Substitutions in a minibinder against the Smad7 MH1 domain

The binder covers a mostly helical surface on the MH1 domain of rat Smad7 (Mothers against decapentaplegic homolog 7). Leucines, valines and a phenylalanine form a nonpolar patch, bordered by glutamates along one stretch and by lysines and a histidine along another.

Target sequence: KAVRGAKGHHHPHPPSSGAGAAGGAEADLKALTHSVLKKLKERQLELLLQAVESRGGTRTACLLLPGRLDCRLGPGAPASAQPAQPPSSYSLPLLLCKVFRWPDLRHSSEVKRLCCCESYGKINPELVCCNPHHLSRLCELESP

The 64-residue minibinder meets this surface with its second and third helices.

Starting sequence: QKKKKKKSAEELEEELLEFLERIGLSKRRQRYIIRFMRILIMRHGGAGARYWYEVFREVAENLQ

Backbone model:
């Protein structure tokens, strides 16, 4: 073996676990968003766009959607802010707030519904307002 | 300069618009689909633009 012939250094393939399961929250968010947007009728999509484009600068209508529209958001998407529970589901209003306003939103306990919204004060209504500008974020640490 | 290897978000928006026209979506529908894509790219970063492009192709087909 005079010199390093340097051929045939057959490297085993690295495991193809580059799916980023730990960083899959973005992929999950996109998949959930896709599932929801596919199910909206044209008028619901237009209402959602009006709300999102207004950015809260003008009053936009409630976007009333069935609470069970999102079978992929997990069972009963409750205010499951507890860390012991898997963070695999969002209620539909929380999902749209996360998608269109606050990508770092994690739990329903971080938001509250505005009192002018038709869903204010209701517990598990059959139709729930999913306008992302009808919820506000509770951020006590920076209070701007 | 090798621009052909990377599609910008703007290029993907143009590509989506061409698709929407090809499938016969009304101008109104084309406009709001493109605006949705722009908002999501703005909120989530341009690195995901290709994913949003594919999402909105499917959304548009479902409007048919």
């Amino acid at each position: 073996k005079a010199v390093r012939g340097a051929k045939g250094h057959h490297h085993p393939h690295p495991p193809s676990s580059g799916a980023g399961a730990a960083g899959g929250a973005e992929a999950d968010l996109k998949a959930l968003t896709h599932s929801v947007l596919k199910k909206l009728k044209e008028r619901q999509l237009e209402l959602l766009l009006q709300a999102v484009e207004s950015r809260g600068g003008t009053r936009t209508a409630c976007l009333l959607l069935p609470g069970r529209l999102d079978c992929r958001l997990g069972p009963g998407a409750p205010a499951s802010a507890q860390p012991a529970q898997p963070p695999s589901s969002y209620s539909l209003p929380l999902l749209l707030c996360k998608v269109f306003r606050w990508p770092d939103l994690r739990h329903s306990s971080e938001v509250k519904r505005l009192c002018c919204c038709e869903s204010y004060g209701k517990i598990n209504p059959e139709l729930v307002c999913c306008n992302p500008h009808h919820l506000s974020r509770l951020c006590e640490l920076e209070s701007p | 300069q090798k621009k052909k290897k990377k599609k910008s978000a703007e290029e993907l928006e143009e590509e989506l618009l061409e698709f929407l026209e090809r499938i016969g979506l009304s101008k109104r529908r084309q406009r709001y689909i493109i605006r949705f894509m722009r908002i999501l790219i703005m909120r989530h970063g341009g690195a995901g633009a290709r994913y949003w492009y594919e999402v909105f192709r499917e959304v548009a087909e479902n409007l048919q």

All structures and binding outcomes here are computed, and none is an experimental measurement. Each step makes substitutions in the incumbent, the best design so far, and is compared with it. Residues belong to the binder unless marked as the target's.

Step 1. What is the effect of F36V+L40Y+V55Q on affinity for the target? Prediction: Affinity decreases sharply, and the starting design remains the incumbent. On helix 2, F36 lies against target L45, L48, L49 and F100, and L40 also meets target F100. On helix 3, V55 rests on target H34. The variant cannot be placed reliably, so its contacts are unknown. Shrinking one nonpolar side chain and adding polar groups to two others plausibly spoils the fit.

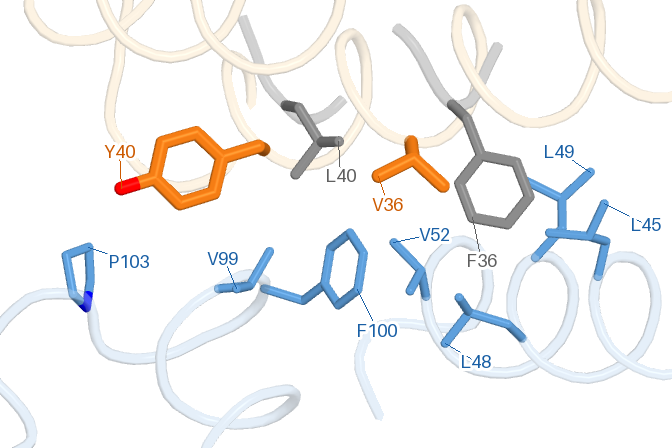
F36V and L40Y near target L45, L48, L49 and F100, with old side chains gray, new ones orange and target residues blue. Dashes in these pictures mark polar contacts in a single prediction; the discussion ignores those that don't recur across predictions.

Step 2. True or false: W52L+E58S+L63Q would cost the binder some binding. Prediction: True, binding weakens, and the incumbent stays. On helix 3, W52 rests against target K30 and T33, whereas leucine only grazes target L29 and T33. Serine lacks the hydrogen bond from E58 to target H34, and residue 63 moves from target E42 to H34. The whole binder shifts, which makes individual effects hard to separate.

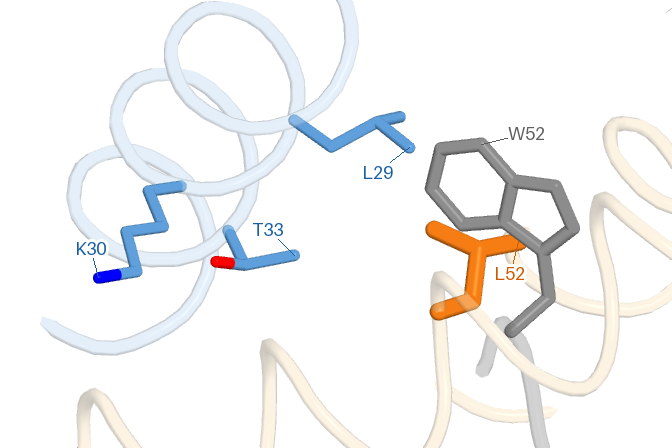
W52L beside target L29, K30 and T33.

Step 3. How would you describe the impact of R28N+H44M on binding? Prediction: Negligible, most likely, so neither is kept. On helix 2, R28N removes salt bridges to target E42 and E46. H44M gives up a hydrogen bond to the backbone of target V99 but nestles against target L29, K30 and V99. R43 gains hydrogen bonds to the backbone of target V99 and R101, so gains may offset losses.

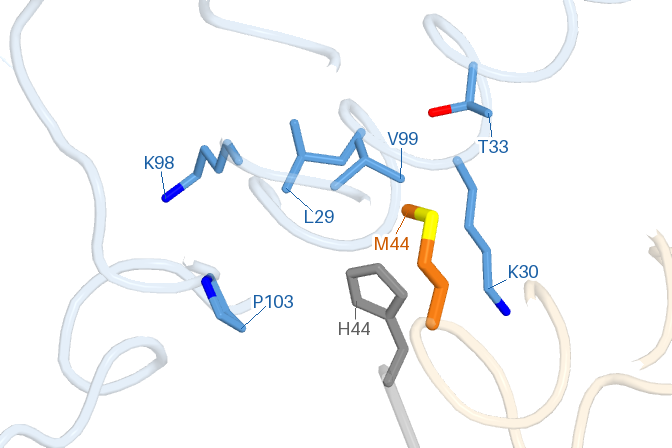
H44M beside target L29, K30, V99 and P103.

Step 4. Would you expect K4L+Y32R+Y51F to help the binder engage the target? Prediction: No, engagement seems unaffected, and the incumbent stays. Loop residue 4 has no lasting target contact in either form. On helix 2, Y32 lies across target E42, E46 and L49; arginine keeps the leucine contact and forms a salt bridge with target E42. On helix 3, Y51F loses hydrogen bonds to the backbone of target K30 and A31 but still leans on that lysine.

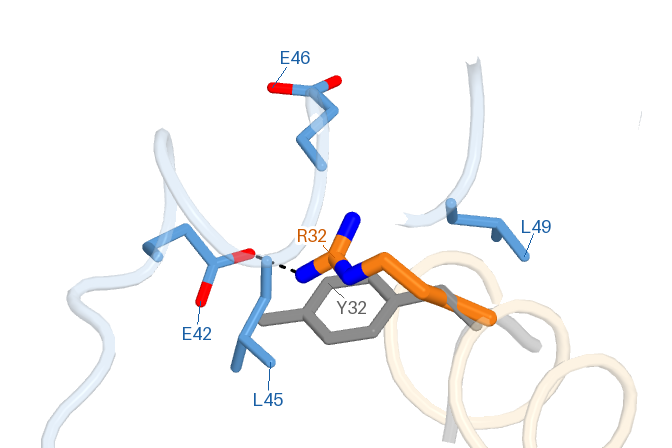
Y32R beside target E42, L45, E46 and L49.

Step 5. Does Y32R+Y51F reduce the binder's affinity? Prediction: No, affinity seems steady, and the pair is set aside. R32 now pairs with target E46 while touching target L49, and F51 again rests on target K30 without the tyrosine's hydrogen bonds. The acidic border appears to accept a positive charge in place of a ring. Comparison with step 4 suggests that K4L does little.

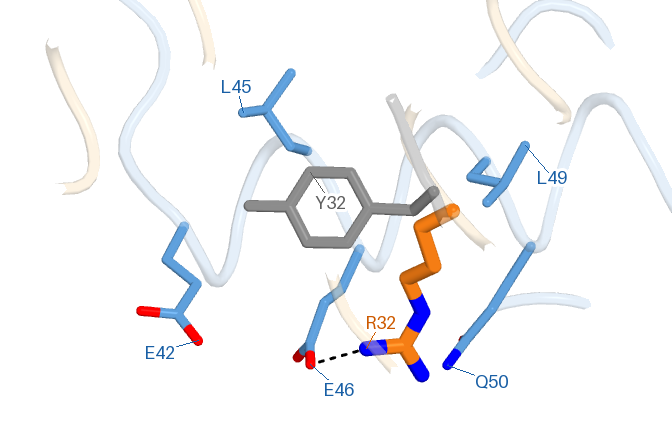
Y32R beside target E42, E46, L49 and Q50.

Step 6. What is the effect of Y51Q+W52Y+V59E on affinity? Prediction: There is no discernible effect, and the incumbent stays. The binder shifts as all three helix 3 residues change partners. Q51 loses the tyrosine's backbone hydrogen bonds, and residue 52 moves from target K30 and T33 to L29. V59E exchanges nonpolar contact with target L37 for a hydrogen bond to target H34. New hydrogen bonds from S26 and R29 may help compensate for the losses.

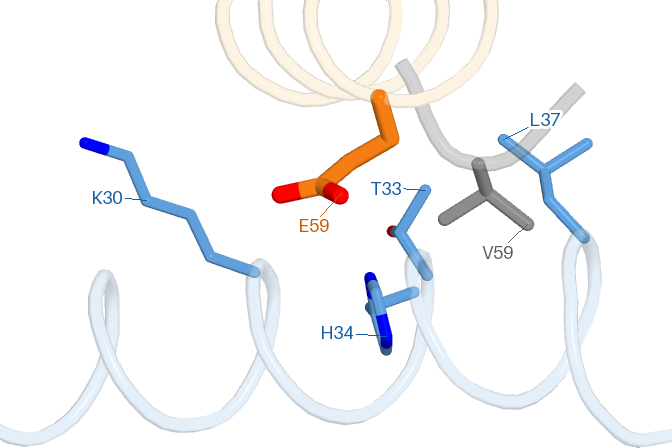
V59E near target H34 and L37, with the old binder overlaid on the new pose.

Step 7. True or false: R29A+W52Y would cost the binder some binding. Prediction: True, some binding is lost, and neither is kept. On helix 2, R29A removes a salt bridge to target E42. Y52 has no lasting target contact, whereas tryptophan reaches target K30 and T33. Y32 also slips off target E46 and L49. Either substitution could contribute, though W52Y comes with no net predicted cost in the step 6 combination.

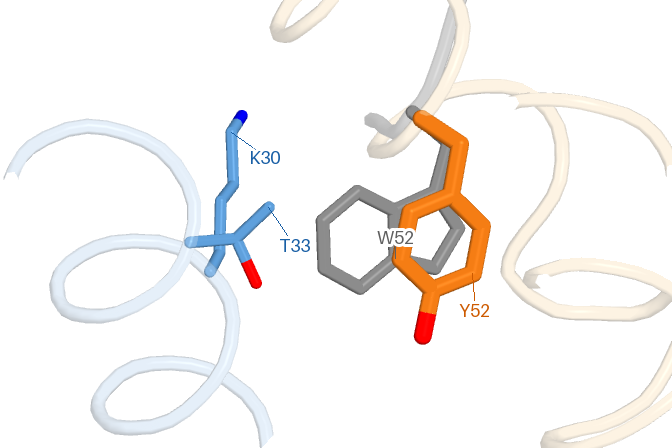
W52Y beside target K30 and T33.

Step 8. How would you describe the impact of Y32H+H44L+E58L on binding? Prediction: Negative, most likely, so the incumbent stays. H32 retains contact with target E46 and L49 but not E42. The two leucines only brush the target, and their side chains cannot replace the hydrogen bonds from H44 to the target V99 backbone and from E58 to target H34. Losing polar contacts with little packing in return may explain the decline.

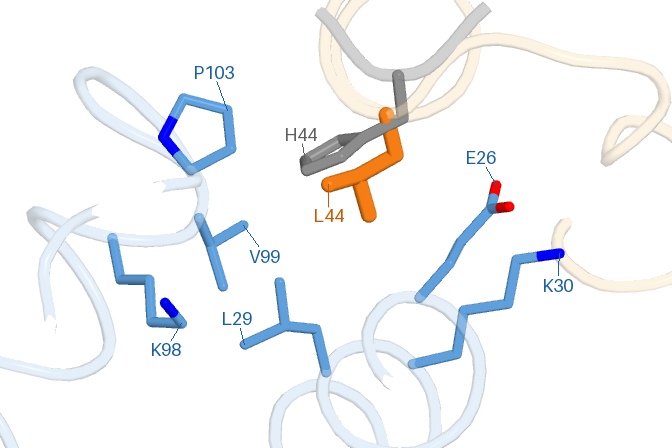
H44L beside target E26, L29, K30 and V99.

Step 9. Would you expect R29Y+Y51W+V55T to help the binder engage the target? Prediction: No, it should hinder engagement, and the set is dropped. R29Y replaces the salt bridge to target E42 with hydrogen bonds. W51 touches target A19 and K30 but lacks the tyrosine's backbone hydrogen bonds, while T55, like valine, meets target H34. H44 also stops packing against target V99. No single cause stands out.

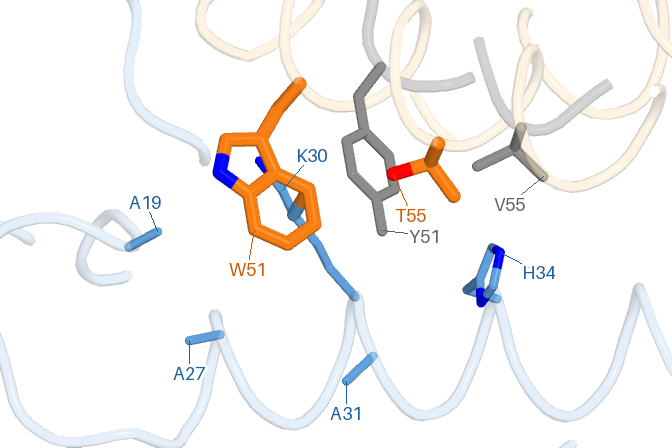
Y51W and V55T beside target A19, K30, A31 and H34.

Step 10. Does F36L+G48E reduce the binder's affinity? Prediction: No, affinity seems to increase, and this design becomes the incumbent. L36 touches target L49 and F100, covering less of the patch than phenylalanine while staying nonpolar. In the loop, G48 hardly reaches target K30, but glutamate forms a salt bridge with it. V59 and L63 gain contacts with target K38 and L45, respectively. The new charge pair is a plausible contributor, although neither substitution is tested alone.

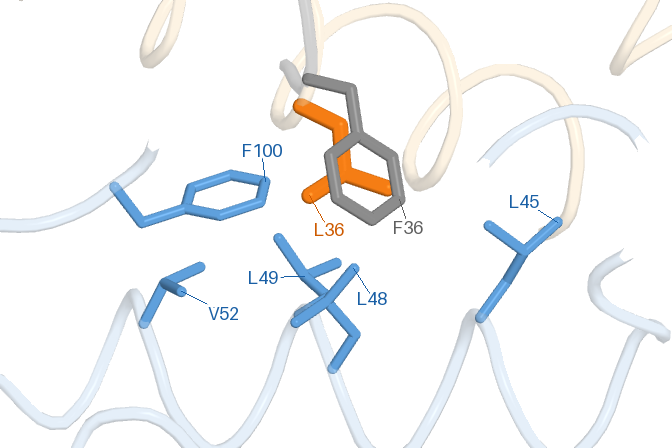
F36L beside target L45, L48, L49, V52 and F100.

Step 11. What is the effect of L40M+V59I on affinity? Prediction: Affinity decreases sharply, so the step 10 design remains the incumbent. M40 reaches target V99 as well as F100, and I59 keeps the valine's contacts with target L37, K38 and L45. These local contacts do not explain so large a drop. Elsewhere, L36 loses target F100 and H44 loses its hold on target V99, suggesting that helix 2 sits less well.

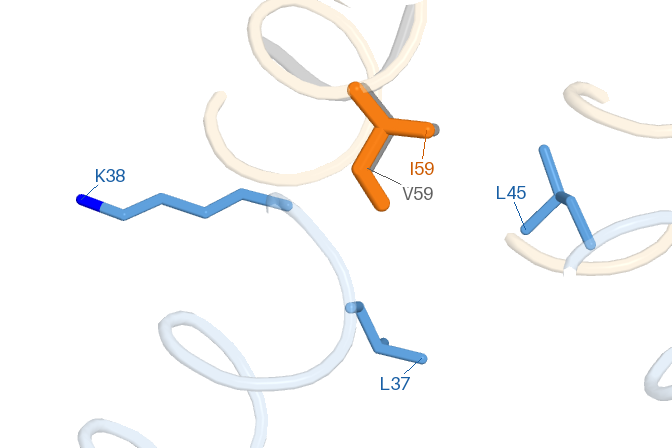
V59I beside target L37, K38 and L45.

Step 12. True or false: L40F+V55I+N62R would cost the binder some binding. Prediction: Probably true, and the incumbent stays. F40 reaches beyond target F100 to T33, L37 and V99, but L36 again loses target F100 and H44 loses its backbone hydrogen bond. I55 still meets target H34. On helix 3, N62R replaces a hydrogen bond to the target K38 backbone with a positive charge near that lysine, which may repel it.

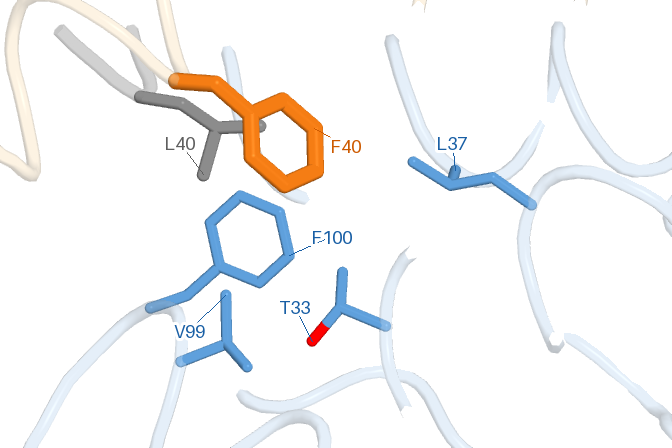
L40F beside target T33, L37, V99 and F100.

Step 13. How would you describe the impact of K4L+Y51F+E61K on binding? Prediction: Positive, most likely, and all three are carried forward. F51 stays against target K30 but, lacking a hydroxyl, loses the hydrogen bond to its backbone. Neither loop residue 4 nor helix 3 residue 61 makes lasting target contact before or after. The contacts leave this gain unexplained.

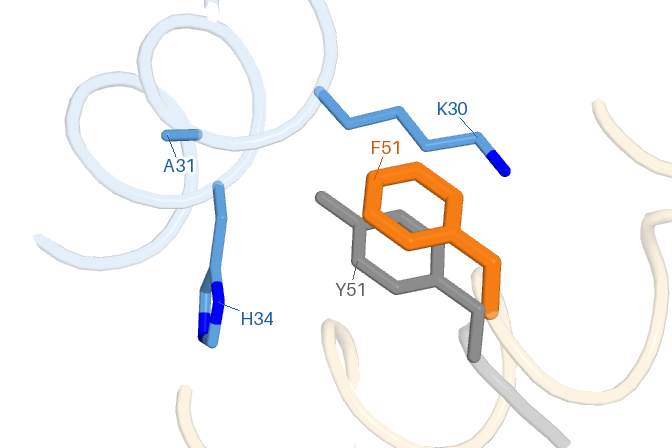
Y51F beside target K30, A31 and H34.

Step 14. Would you expect R29A+E54L+E58D to help the binder engage the target? Prediction: Yes, it should help, and this design becomes the incumbent. A29 gives up the salt bridge but still touches target E42. On helix 3, L54 grazes target H34, whereas E54 has no lasting contact. E58 by now only brushes that histidine; the shorter aspartate hydrogen-bonds to it and also meets target K38. This closer fit may outweigh the lost salt bridge, though the three effects are not separated.

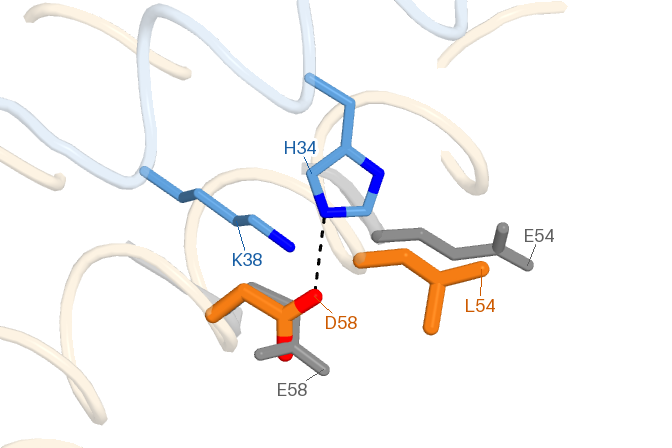
E58D and E54L beside target H34 and K38.

Step 15. Does R28Y+R43Q+V55A reduce the binder's affinity? Prediction: No, affinity seems steady, and the incumbent stays. Residue 28 only skims target E42 in either form. On helix 2, Q43 preserves the arginine's packing and backbone hydrogen bond with target F100 while removing a positive charge near target R55. A55 keeps target H34 but loses target L37, which F56 picks up. These small exchanges may cancel.

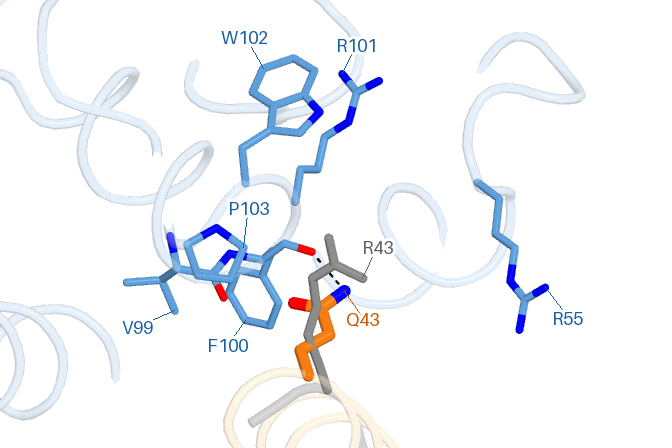
R43Q beside target R55, V99, F100 and R101.

Step 16. What is the effect of F51Y+L54E on affinity? Prediction: There is no discernible effect, and neither reversal is kept. Y51 regains the hydrogen bond to the target K30 backbone but loses the phenylalanine's contact with target H34. E54, like leucine, only grazes that histidine. Unless the two effects cancel, neither choice seems to matter much here.

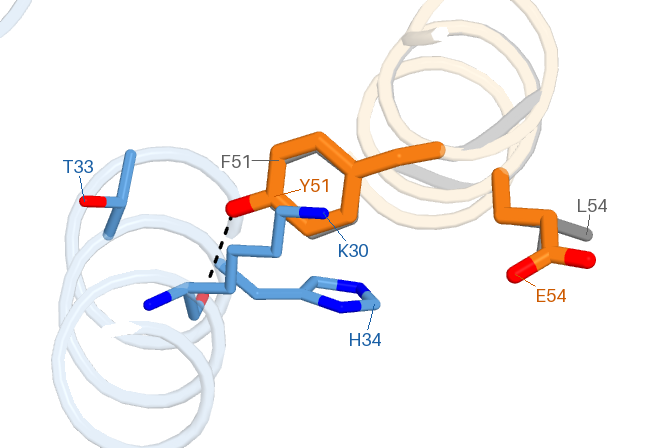
F51Y and L54E beside target K30, T33 and H34.

The best design overall comes from step 14 and is predicted to bind far better than the start. It carries K4L+R29A+F36L+G48E+Y51F+E54L+E58D+E61K, and its interface is modelled with confidence.

Final sequence: QKKLKKKSAEELEEELLEFLERIGLSKRAQRYIIRLMRILIMRHGGAEARFWYLVFRDVAKNLQ

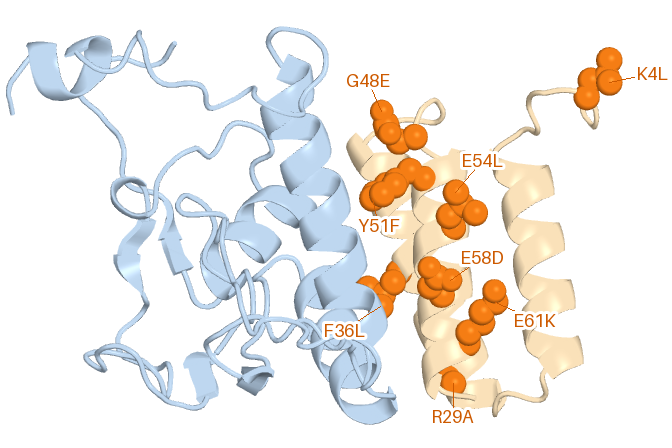
The final complex, with the target pale blue, the binder pale orange and side chains that differ from the start as orange spheres.

On helix 2, the predictions favor a nonpolar center, with L36, I39 and L40 covering target L45, L48, L49, V52 and F100. Beside it, Y32 lies along the acidic border, where arginine also seems tolerated, and R35 pairs with target E53. R43 and H44 supply hydrogen bonds to the backbone of target F100 and V99, a role glutamine can also fill at position 43.

Along the target's basic border, the predictions favor acidic or neutral polar partners: E48 for target K30, D58 for target H34 and N62 for the target K38 backbone. Helix 3 adds nonpolar contact through phenylalanine or tyrosine at 51, together with W52, V55, V59 and L63.

The predictions disfavor combinations that replace L40 with methionine or an aromatic residue, shrink position 36 to valine, or put arginine at 62 beside target K38. Because every step combines substitutions, these are cautions and not isolated effects. They point toward keeping the leucines fitted to the nonpolar patch while matching the charges and hydrogen-bonding groups around it.